Reading the interface between a minibinder and a Brevibacillus SPOR domain-containing protein

The starting design is a helical minibinder of 86 residues with no well-defined position on its target. That target is a SPOR domain-containing protein from Brevibacillus, and the sequence given may be a single domain of it.

Target: MWTKWVTIHESYGLPRAAHECRKYLEHQGIRVKLSGRARRSVFLYTLQVPQEQKERAISLLSRCKKQLRDG

Starting design: SRFRRILVRVLRAMGKLNPSARAAAEEAIRTGSKSAMSRAFEALIKANEGNELKASALYVLRSHLESGHEDPKEAEELAKVVLNAH

In silico complex, binder last:
Amino acid sequence: MWTKWVTIHESYGLPRAAHECRKYLEHQGIRVKLSGRARRSVFLYTLQVPQEQKERAISLLSRCKKQLRDG
Amino acid sequence: SRFRRILVRVLRAMGKLNPSARAAAEEAIRTGSKSAMSRAFEALIKANEGNELKASALYVLRSHLESGHEDPKEAEELAKVVLNAH
């Protein structure tokens, strides 16, 4: 089966939250591709997931972001 | 594969620059195993915590290795960040 990767999150700088959310999403059964590149001395991070998991992944990501803010 | 050769190049160069990670890097190069490479990248991340761009690029390379998302073009760009961010 061919996988279409769609972006569900982008952040600039050092998105430690994105790293933790990648681990959280993977623990929940979401396939996650964490990508990054340097641009103007900052690092741009993206999280991509299979299109068929997009809506569930976005919901879980929102929960993960709230959890990281409270912790 | 090209992805793996890029990772070996990074490990070889960074092992020379970071003595605390050298043994792990050399073992990863010698064995070629996924687990040894992952441990070597973790050691390199720890050795470079003071350089956020370098540590971030190493973290993403380790993530690709561990997740099996082998993209040589992206890995080459990340390797440039690691090796040029002094």

All structures and effects described here are computed, not measured in experiments. Each variant is made from, and compared with, the baseline, which is the best design so far. Edits are always to the binder.

1. Problem: E52D/S56V/E74G shortens an acid and replaces a serine with valine in helix 4, and removes a side chain from helix 5. None of the old residues has an assignable contact. How does the variant compare? Solution: It underperforms in silico and is dropped. Its placement remains uncertain, so contacts cannot explain the result.

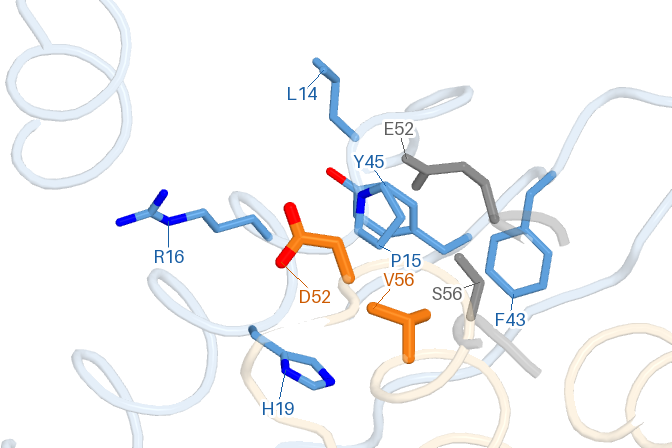
S56V and E52D with target Pro15, Arg16, His19, Phe43 and Tyr45; close-ups show old side chains in gray, new ones in orange and target residues in blue. These views use one predicted model apiece and draw its polar contacts as dashes; the discussion ignores those that don't recur across predictions.

2. Problem: E52Y/A57W/V60F puts aromatic rings along helix 4, at positions with no established partners. What does the added bulk do? Solution: The predicted effect is negative, and the baseline stays. Aromatic rings can bury much surface where they fit, but no reliable pose emerges here.

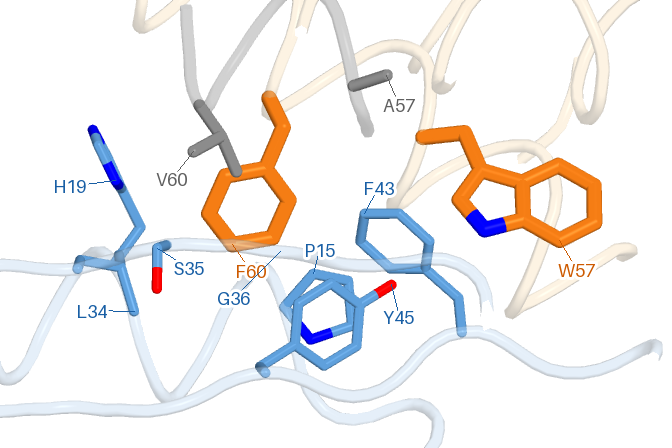
V60F and A57W with target Leu34, Ser35, Gly36, Phe43 and Tyr45.

3. Problem: A57L alone enlarges binder Ala57, whose contacts are still undefined. How does leucine fare? Solution: It brings a predicted loss and is discarded. The binder still has no settled position, which leaves the cause open.

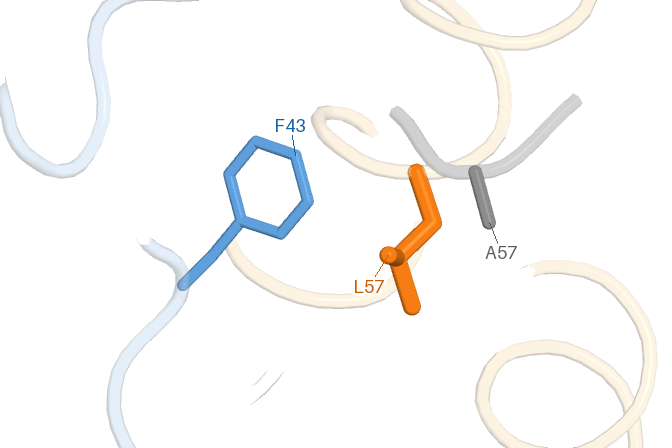
A57L with target Phe43.

4. Problem: E52R/A55T/K73E reverses a charge on each of helices 4 and 5 and turns an alanine into threonine, all at sites without known partners. What follows? Solution: The variant outperforms in silico and becomes the baseline. A defined pose appears, with binder helix 4 lying against the target's strands and the helix bearing target His19 and Arg22. None of the new side chains touches the target consistently, so the benefit may be indirect, through charge distribution or helix positioning. No single edit can be credited.

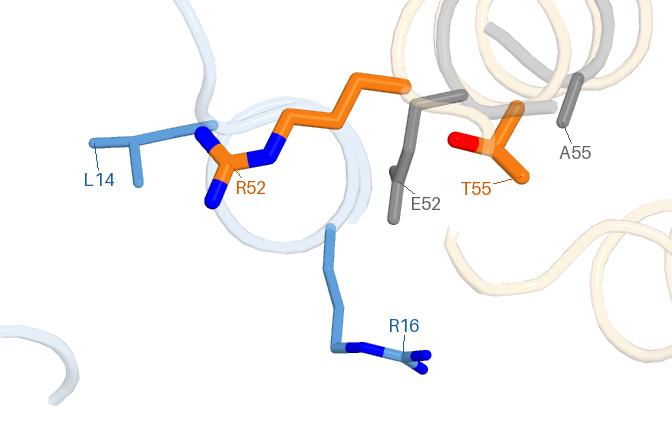
E52R and A55T with target Leu14 and Arg16.

5. Problem: Binder Leu53 rests on target Ser41 and Val42. Binder Tyr59 lies against target Pro15, Arg16 and His19 and hydrogen-bonds to that arginine. What does L53A/Y59R do? Solution: The predicted loss is large, and the edits are dropped. The pose becomes uncertain again. Alanine probably gives up nonpolar contact, while arginine brings positive charge toward target Arg16, and either could be responsible.

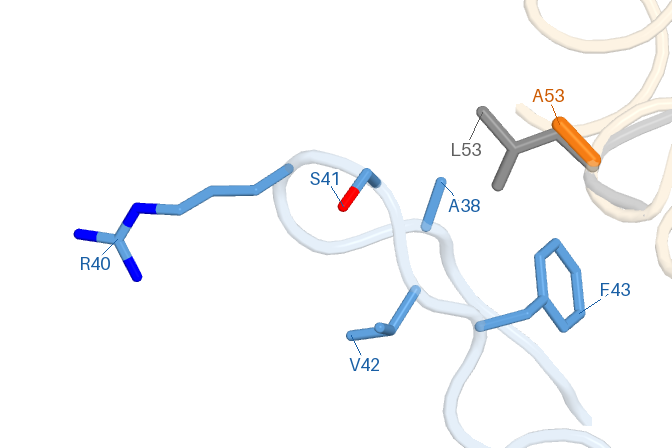
L53A, laid onto the baseline's pose, with target Ala38, Arg40, Ser41, Val42 and Phe43.

6. Problem: Y59M/V81Y replaces the ring on target Pro15, Arg16 and His19 with a flexible chain and enlarges binder Val81, which grazes target Ala38. How does the exchange turn out? Solution: The predicted effect is negative, so the baseline holds. Binder Met59 keeps the same neighbours without the hydrogen bond, and binder Tyr81 settles on target Ala38. However, binder Val60, Arg62 and Ser63 lose their packing against target Phe43, His19 and Leu34, respectively, suggesting that helix 4 sits less snugly.

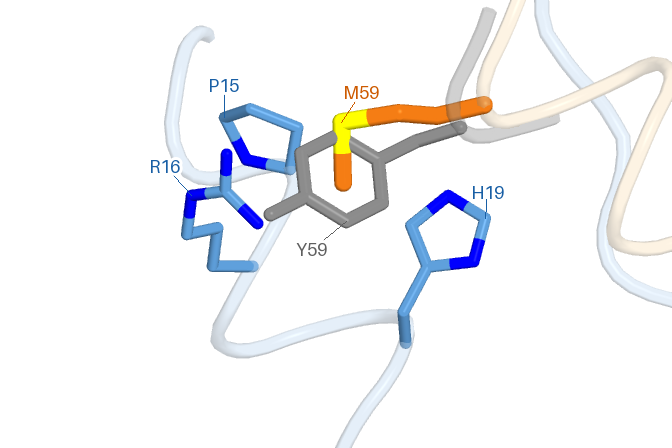
Y59M with target Pro15, Arg16 and His19.

7. Problem: Binder Ser56 touches target Phe43 and Tyr45, hydrogen-bonding to the latter. Binder Arg62 leans on target His19, near the like charge of target Lys23. What is the effect of S56D/R62S? Solution: The variant underperforms in silico and is set aside. Binder Asp56 meets target Pro15 and Phe43, plausibly a poor setting for a charge, and binder Ser62 has no lasting contact. Other contacts with target Pro15, Arg22 and Trp5 disappear, apparently outweighing any relief of repulsion.

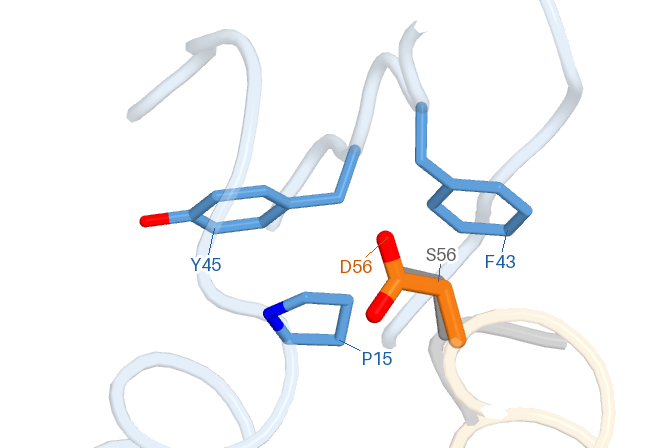
S56D with target Pro15, Phe43 and Tyr45.

8. Problem: Y59H/E66D shrinks the ring on target Pro15, Arg16 and His19 and shortens the acid that forms a salt bridge with target Arg22. How do these smaller relatives perform? Solution: They give a predicted loss and are not kept. Binder His59 touches only target Pro15, and binder Asp66 makes no bridge. Packing elsewhere on target Tyr45 and His19 also goes. Both positions seem to need reach as well as suitable chemistry.

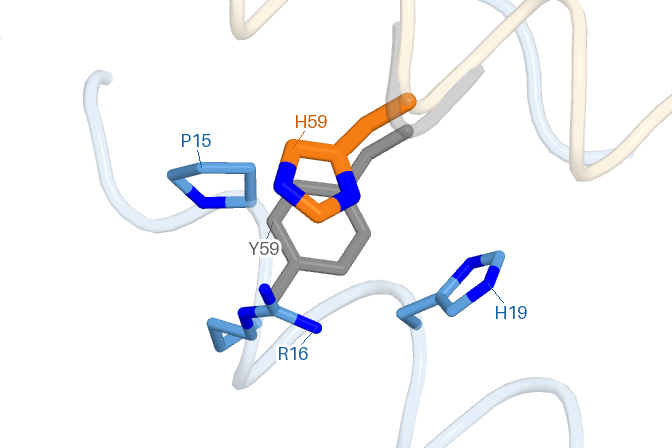
Y59H with target Pro15, Arg16 and His19.

9. Problem: Binder His64 hydrogen-bonds to the backbone of target Leu34, and binder Glu66 pairs with target Arg22. What happens with H64R/E66L? Solution: The predicted effect is strongly negative, leaving the baseline in place. The binder can no longer be placed reliably. Leucine cannot form a salt bridge, and arginine may crowd the target strand, although the two effects cannot be separated.

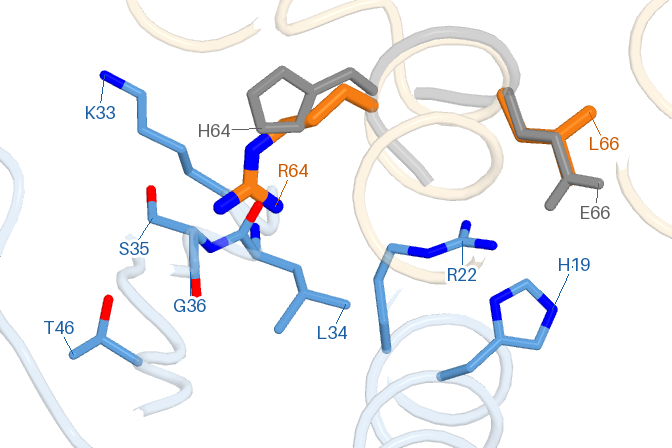
H64R and E66L, laid onto the baseline's pose, with target His19, Arg22, Lys33, Leu34 and Ser35.

10. Problem: H64S/P72V puts serine in place of the histidine bonded to the backbone of target Leu34, and replaces a helix 5 proline that has no regular target partner. Which way does it go? Solution: This is a predicted gain, and both edits are carried forward. Binder Ser64 only brushes target Leu34, binder Val72 has no steady partner, and binder Ala57 eases off target Phe43. These contacts do not explain the gain, which might reflect less crowding at position 64 or a changed backbone in helix 5.

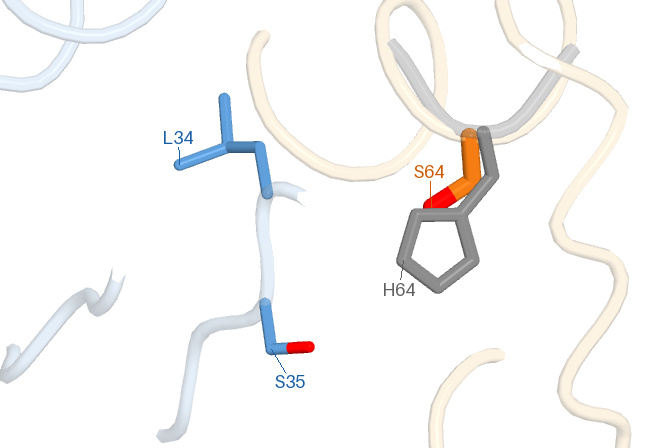
H64S with target Leu34 and Ser35.

11. Problem: R62Q/E66I neutralizes binder Arg62, on target His19 and near target Lys23, along with binder Glu66, the partner of target Arg22. What is the net result? Solution: The variant underperforms in silico and is dropped. The glutamine only skims target His19, as the isoleucine does target Arg22. Giving up the packing and the salt bridge probably costs more than removing the repulsion saves.

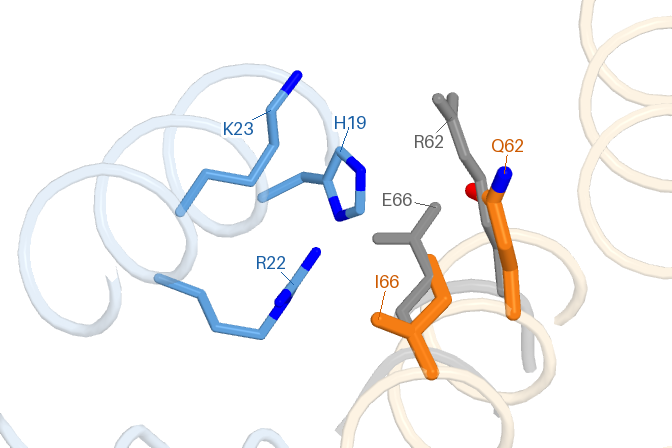
E66I and R62Q with target His19, Arg22 and Lys23.

12. Problem: Binder Glu49 sits in a loop without a stable target contact, binder Arg62 lies on target His19, and binder Ser67 hydrogen-bonds to target Arg22 and Glu26. How does E49Q/R62K/S67H fare? Solution: A predicted loss leaves the baseline unchanged. Binder Lys62 has no steady partner, and binder His67 bonds only to target Glu26. Binder Tyr59 trades target Arg16 for a hydrogen bond to target His19 and contact with target Leu34, while binder Ser63 stops packing against target Arg22. Helix 4 may have shifted into a poorer fit.

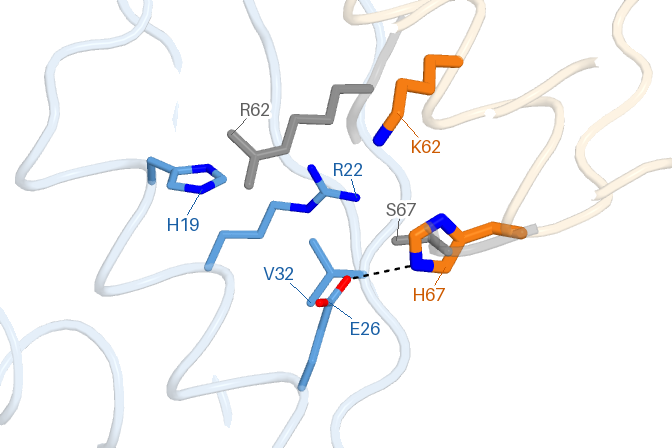
S67H and R62K with target His19, Arg22, Glu26 and Val32.

13. Problem: Binder Ala57 makes only glancing contact with target Phe43. What does A57Y do by offering that ring an aromatic partner? Solution: It produces a large predicted loss and is discarded. The tyrosine does pack against target Phe43, but binder Leu78 loses its contact with the same ring. Since the edit stands alone, the likely lesson is that position 57 must stay small to let helix 5 approach.

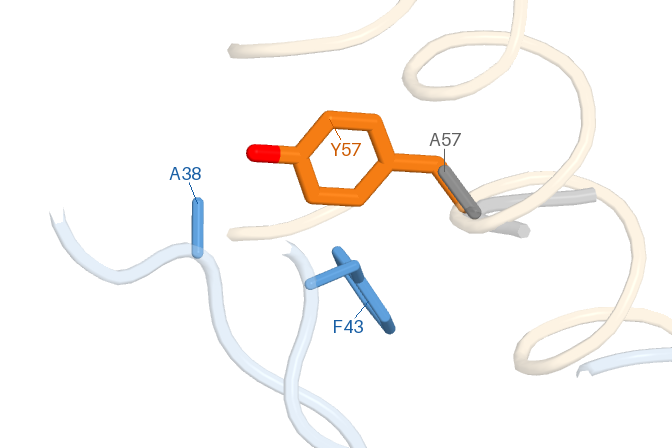
A57Y with target Ala38 and Phe43.

14. Problem: A57E/E66K places an acid where alanine grazes target Phe43 and reverses the charge paired with target Arg22. What is the outcome? Solution: The variant underperforms heavily in silico and is not kept. No dependable pose remains. Lysine would be expected to repel target Arg22, and glutamate adds both size and charge beside a nonpolar ring.

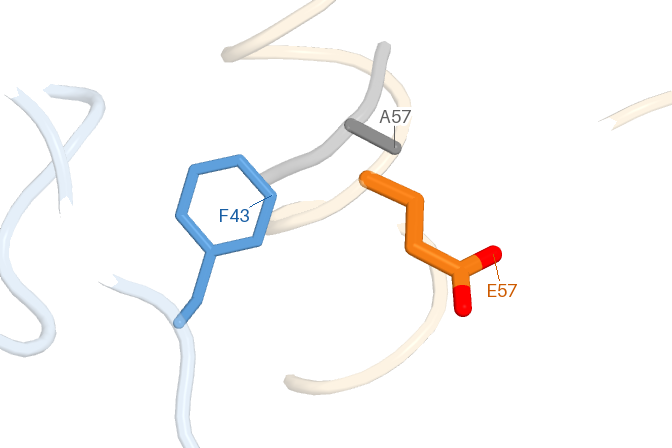
A57E, laid onto the baseline's pose, with target Phe43.

15. Problem: A79L enlarges a helix 5 alanine that has no persistent contact with the target. What effect does it have? Solution: The predicted effect is strongly positive, and the variant becomes the baseline. Binder Leu79 also stays out of steady contact, while binder Tyr59 gains packing on target Leu14 and loses its hydrogen bond to target Arg16. The leucine may improve the binder's internal packing and so adjust how helix 4 is presented, though the contacts alone do not account for so large a gain.

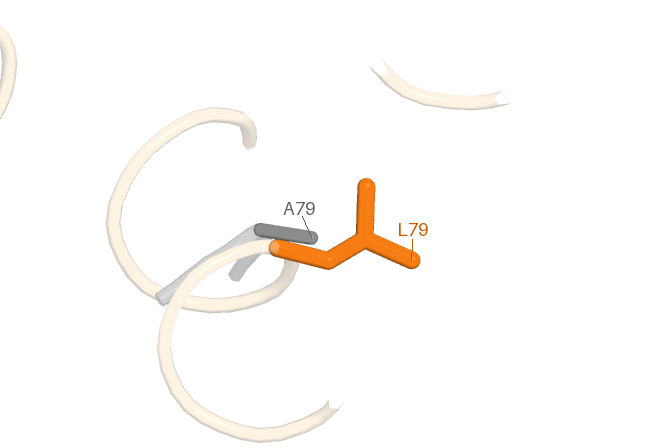
A79L, with no target residue near enough to be drawn.

16. Problem: Binder Ala57 and Val81 lightly touch target Phe43 and Ala38, respectively. What comes of lengthening both with A57E/V81M? Solution: The result is a large predicted loss, and the baseline stands. The binder again lacks a defined position. A57E is shared with variant 14 and is the likelier cause, but a contribution from V81M cannot be excluded.

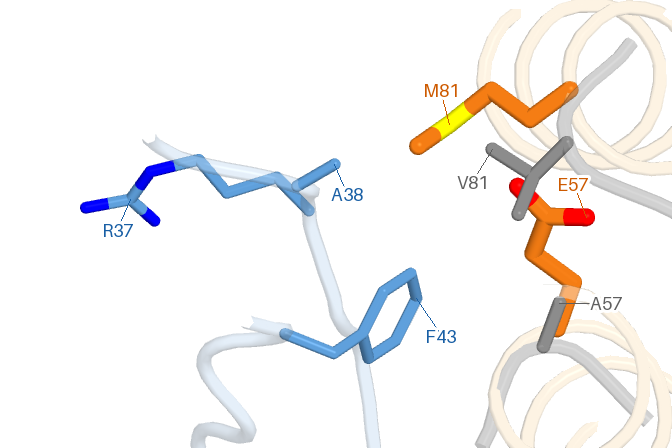
A57E and V81M with target Arg37, Ala38 and Phe43.

17. Problem: Binder Leu53 covers target Ser41, Val42 and Phe43; binder Tyr59 meets target Leu14, Pro15, Arg16 and His19; and binder Val60 rests on target Ser35 and Phe43. How do the conservative edits L53V/Y59F/V60I perform? Solution: They underperform by a wide margin in silico and are dropped. Binder Val53 only grazes target Ser41 and Phe43, and binder Phe59 misses target Leu14. Binder Ile60 leaves target Phe43 and lies on target Leu34, Ser35, Gly36 and Tyr45, the last of which also bonds to binder Ser56. The new contacts apparently cannot replace the original fit.

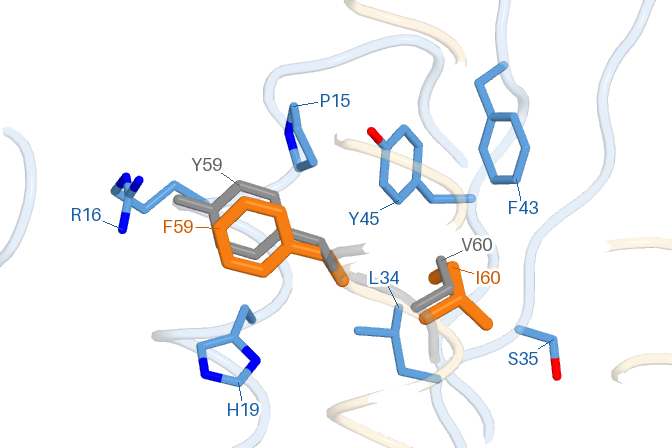
V60I and Y59F with target Pro15, Arg16, His19, Leu34, Ser35, Phe43 and Tyr45.

18. Problem: L53M/Y59W puts a flexible chain where leucine covers target Ser41, Val42 and Phe43, and a larger ring where tyrosine meets target Leu14, Pro15, Arg16 and His19. What results? Solution: The predicted effect is strongly negative, so neither edit is kept. Binder Met53 lies on target Ala38 and Val42, and binder Trp59 misses target Leu14. Binder Ser56 leaves target Pro15, while hydrogen bonds to target Tyr45 and His19 appear. As in variant 17, weaker packing on target Phe43 accompanies new contact with target Tyr45, suggesting a less favorable seating of helix 4.

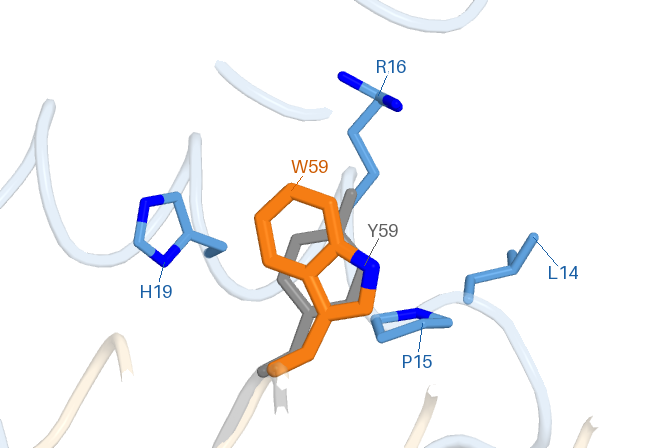
Y59W with target Leu14, Pro15, Arg16 and His19.

19. Problem: Binder Leu11, in helix 1, has no regular target contact, and binder Arg62 lies on target His19 close to target Lys23. What does L11F/R62L do? Solution: It yields a predicted gain and is kept. Binder Leu62 retains the packing on target His19 without the charge conflict, a combination that serine, glutamine and lysine do not achieve. Binder Ser67 loses its hydrogen bonds to target Arg22 and Glu26. Binder Phe11 has no steady target partner but could help through the fold, so the credit cannot be assigned.

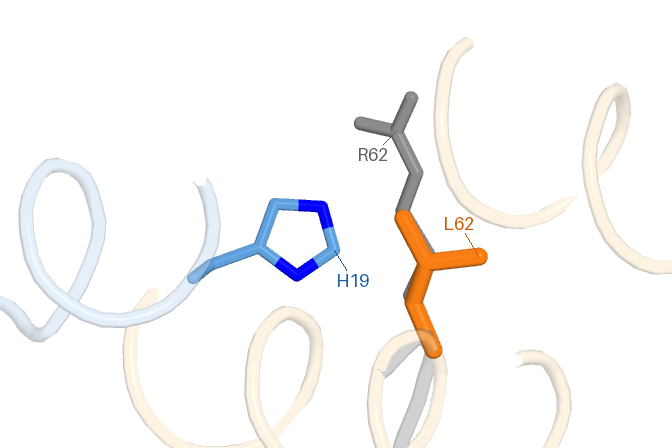
R62L with target His19.

The best design overall is variant 19, which carries L11F/E52R/A55T/R62L/H64S/P72V/K73E/A79L. It far outperforms the starting design in silico and has a well-defined predicted interface.

Final design: SRFRRILVRVFRAMGKLNPSARAAAEEAIRTGSKSAMSRAFEALIKANEGNRLKTSALYVLLSSLESGHEDVEEAEELLKVVLNAH

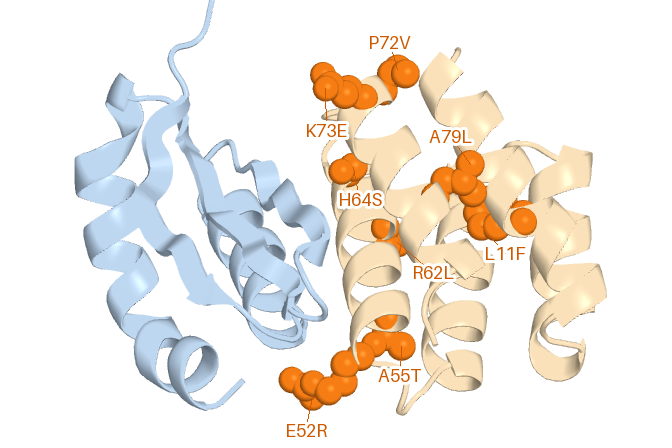
The whole final complex, with the target in pale blue, the binder in pale orange and the side chains that differ from the start as orange spheres.

Against this target, the predictions favor an interface carried by binder helix 4 and supported by helix 5. Its nonpolar center is target Phe43, surrounded by binder Leu53, Val60 and Leu78 and the small, uncharged Ser56. Binder Tyr59 spans target Leu14, Arg16 and His19, and every replacement tried underperforms, though always alongside other edits. Binder position 62 appears to suit a neutral side chain, such as leucine, that still packs against target His19.

On the polar side, the predictions favor glutamate at binder position 66, with the charge and reach to pair with target Arg22, which also hydrogen-bonds to binder Ser63. Binder His69 rests on target Trp5 and Lys33 and bonds to the backbone of target Val32. Binder Glu74 bonds to target Ser35 and the backbone of target Gly36, while binder Val81 covers target Ala38.

The predictions argue against bulk or charge at binder position 57 and, less directly, against an acid at 56, arginine at 64, reshaping 53 or 59, and giving up the salt bridge at 66. They favor preserving these contacts while tuning positions away from the interface, most clearly with leucine at binder position 79.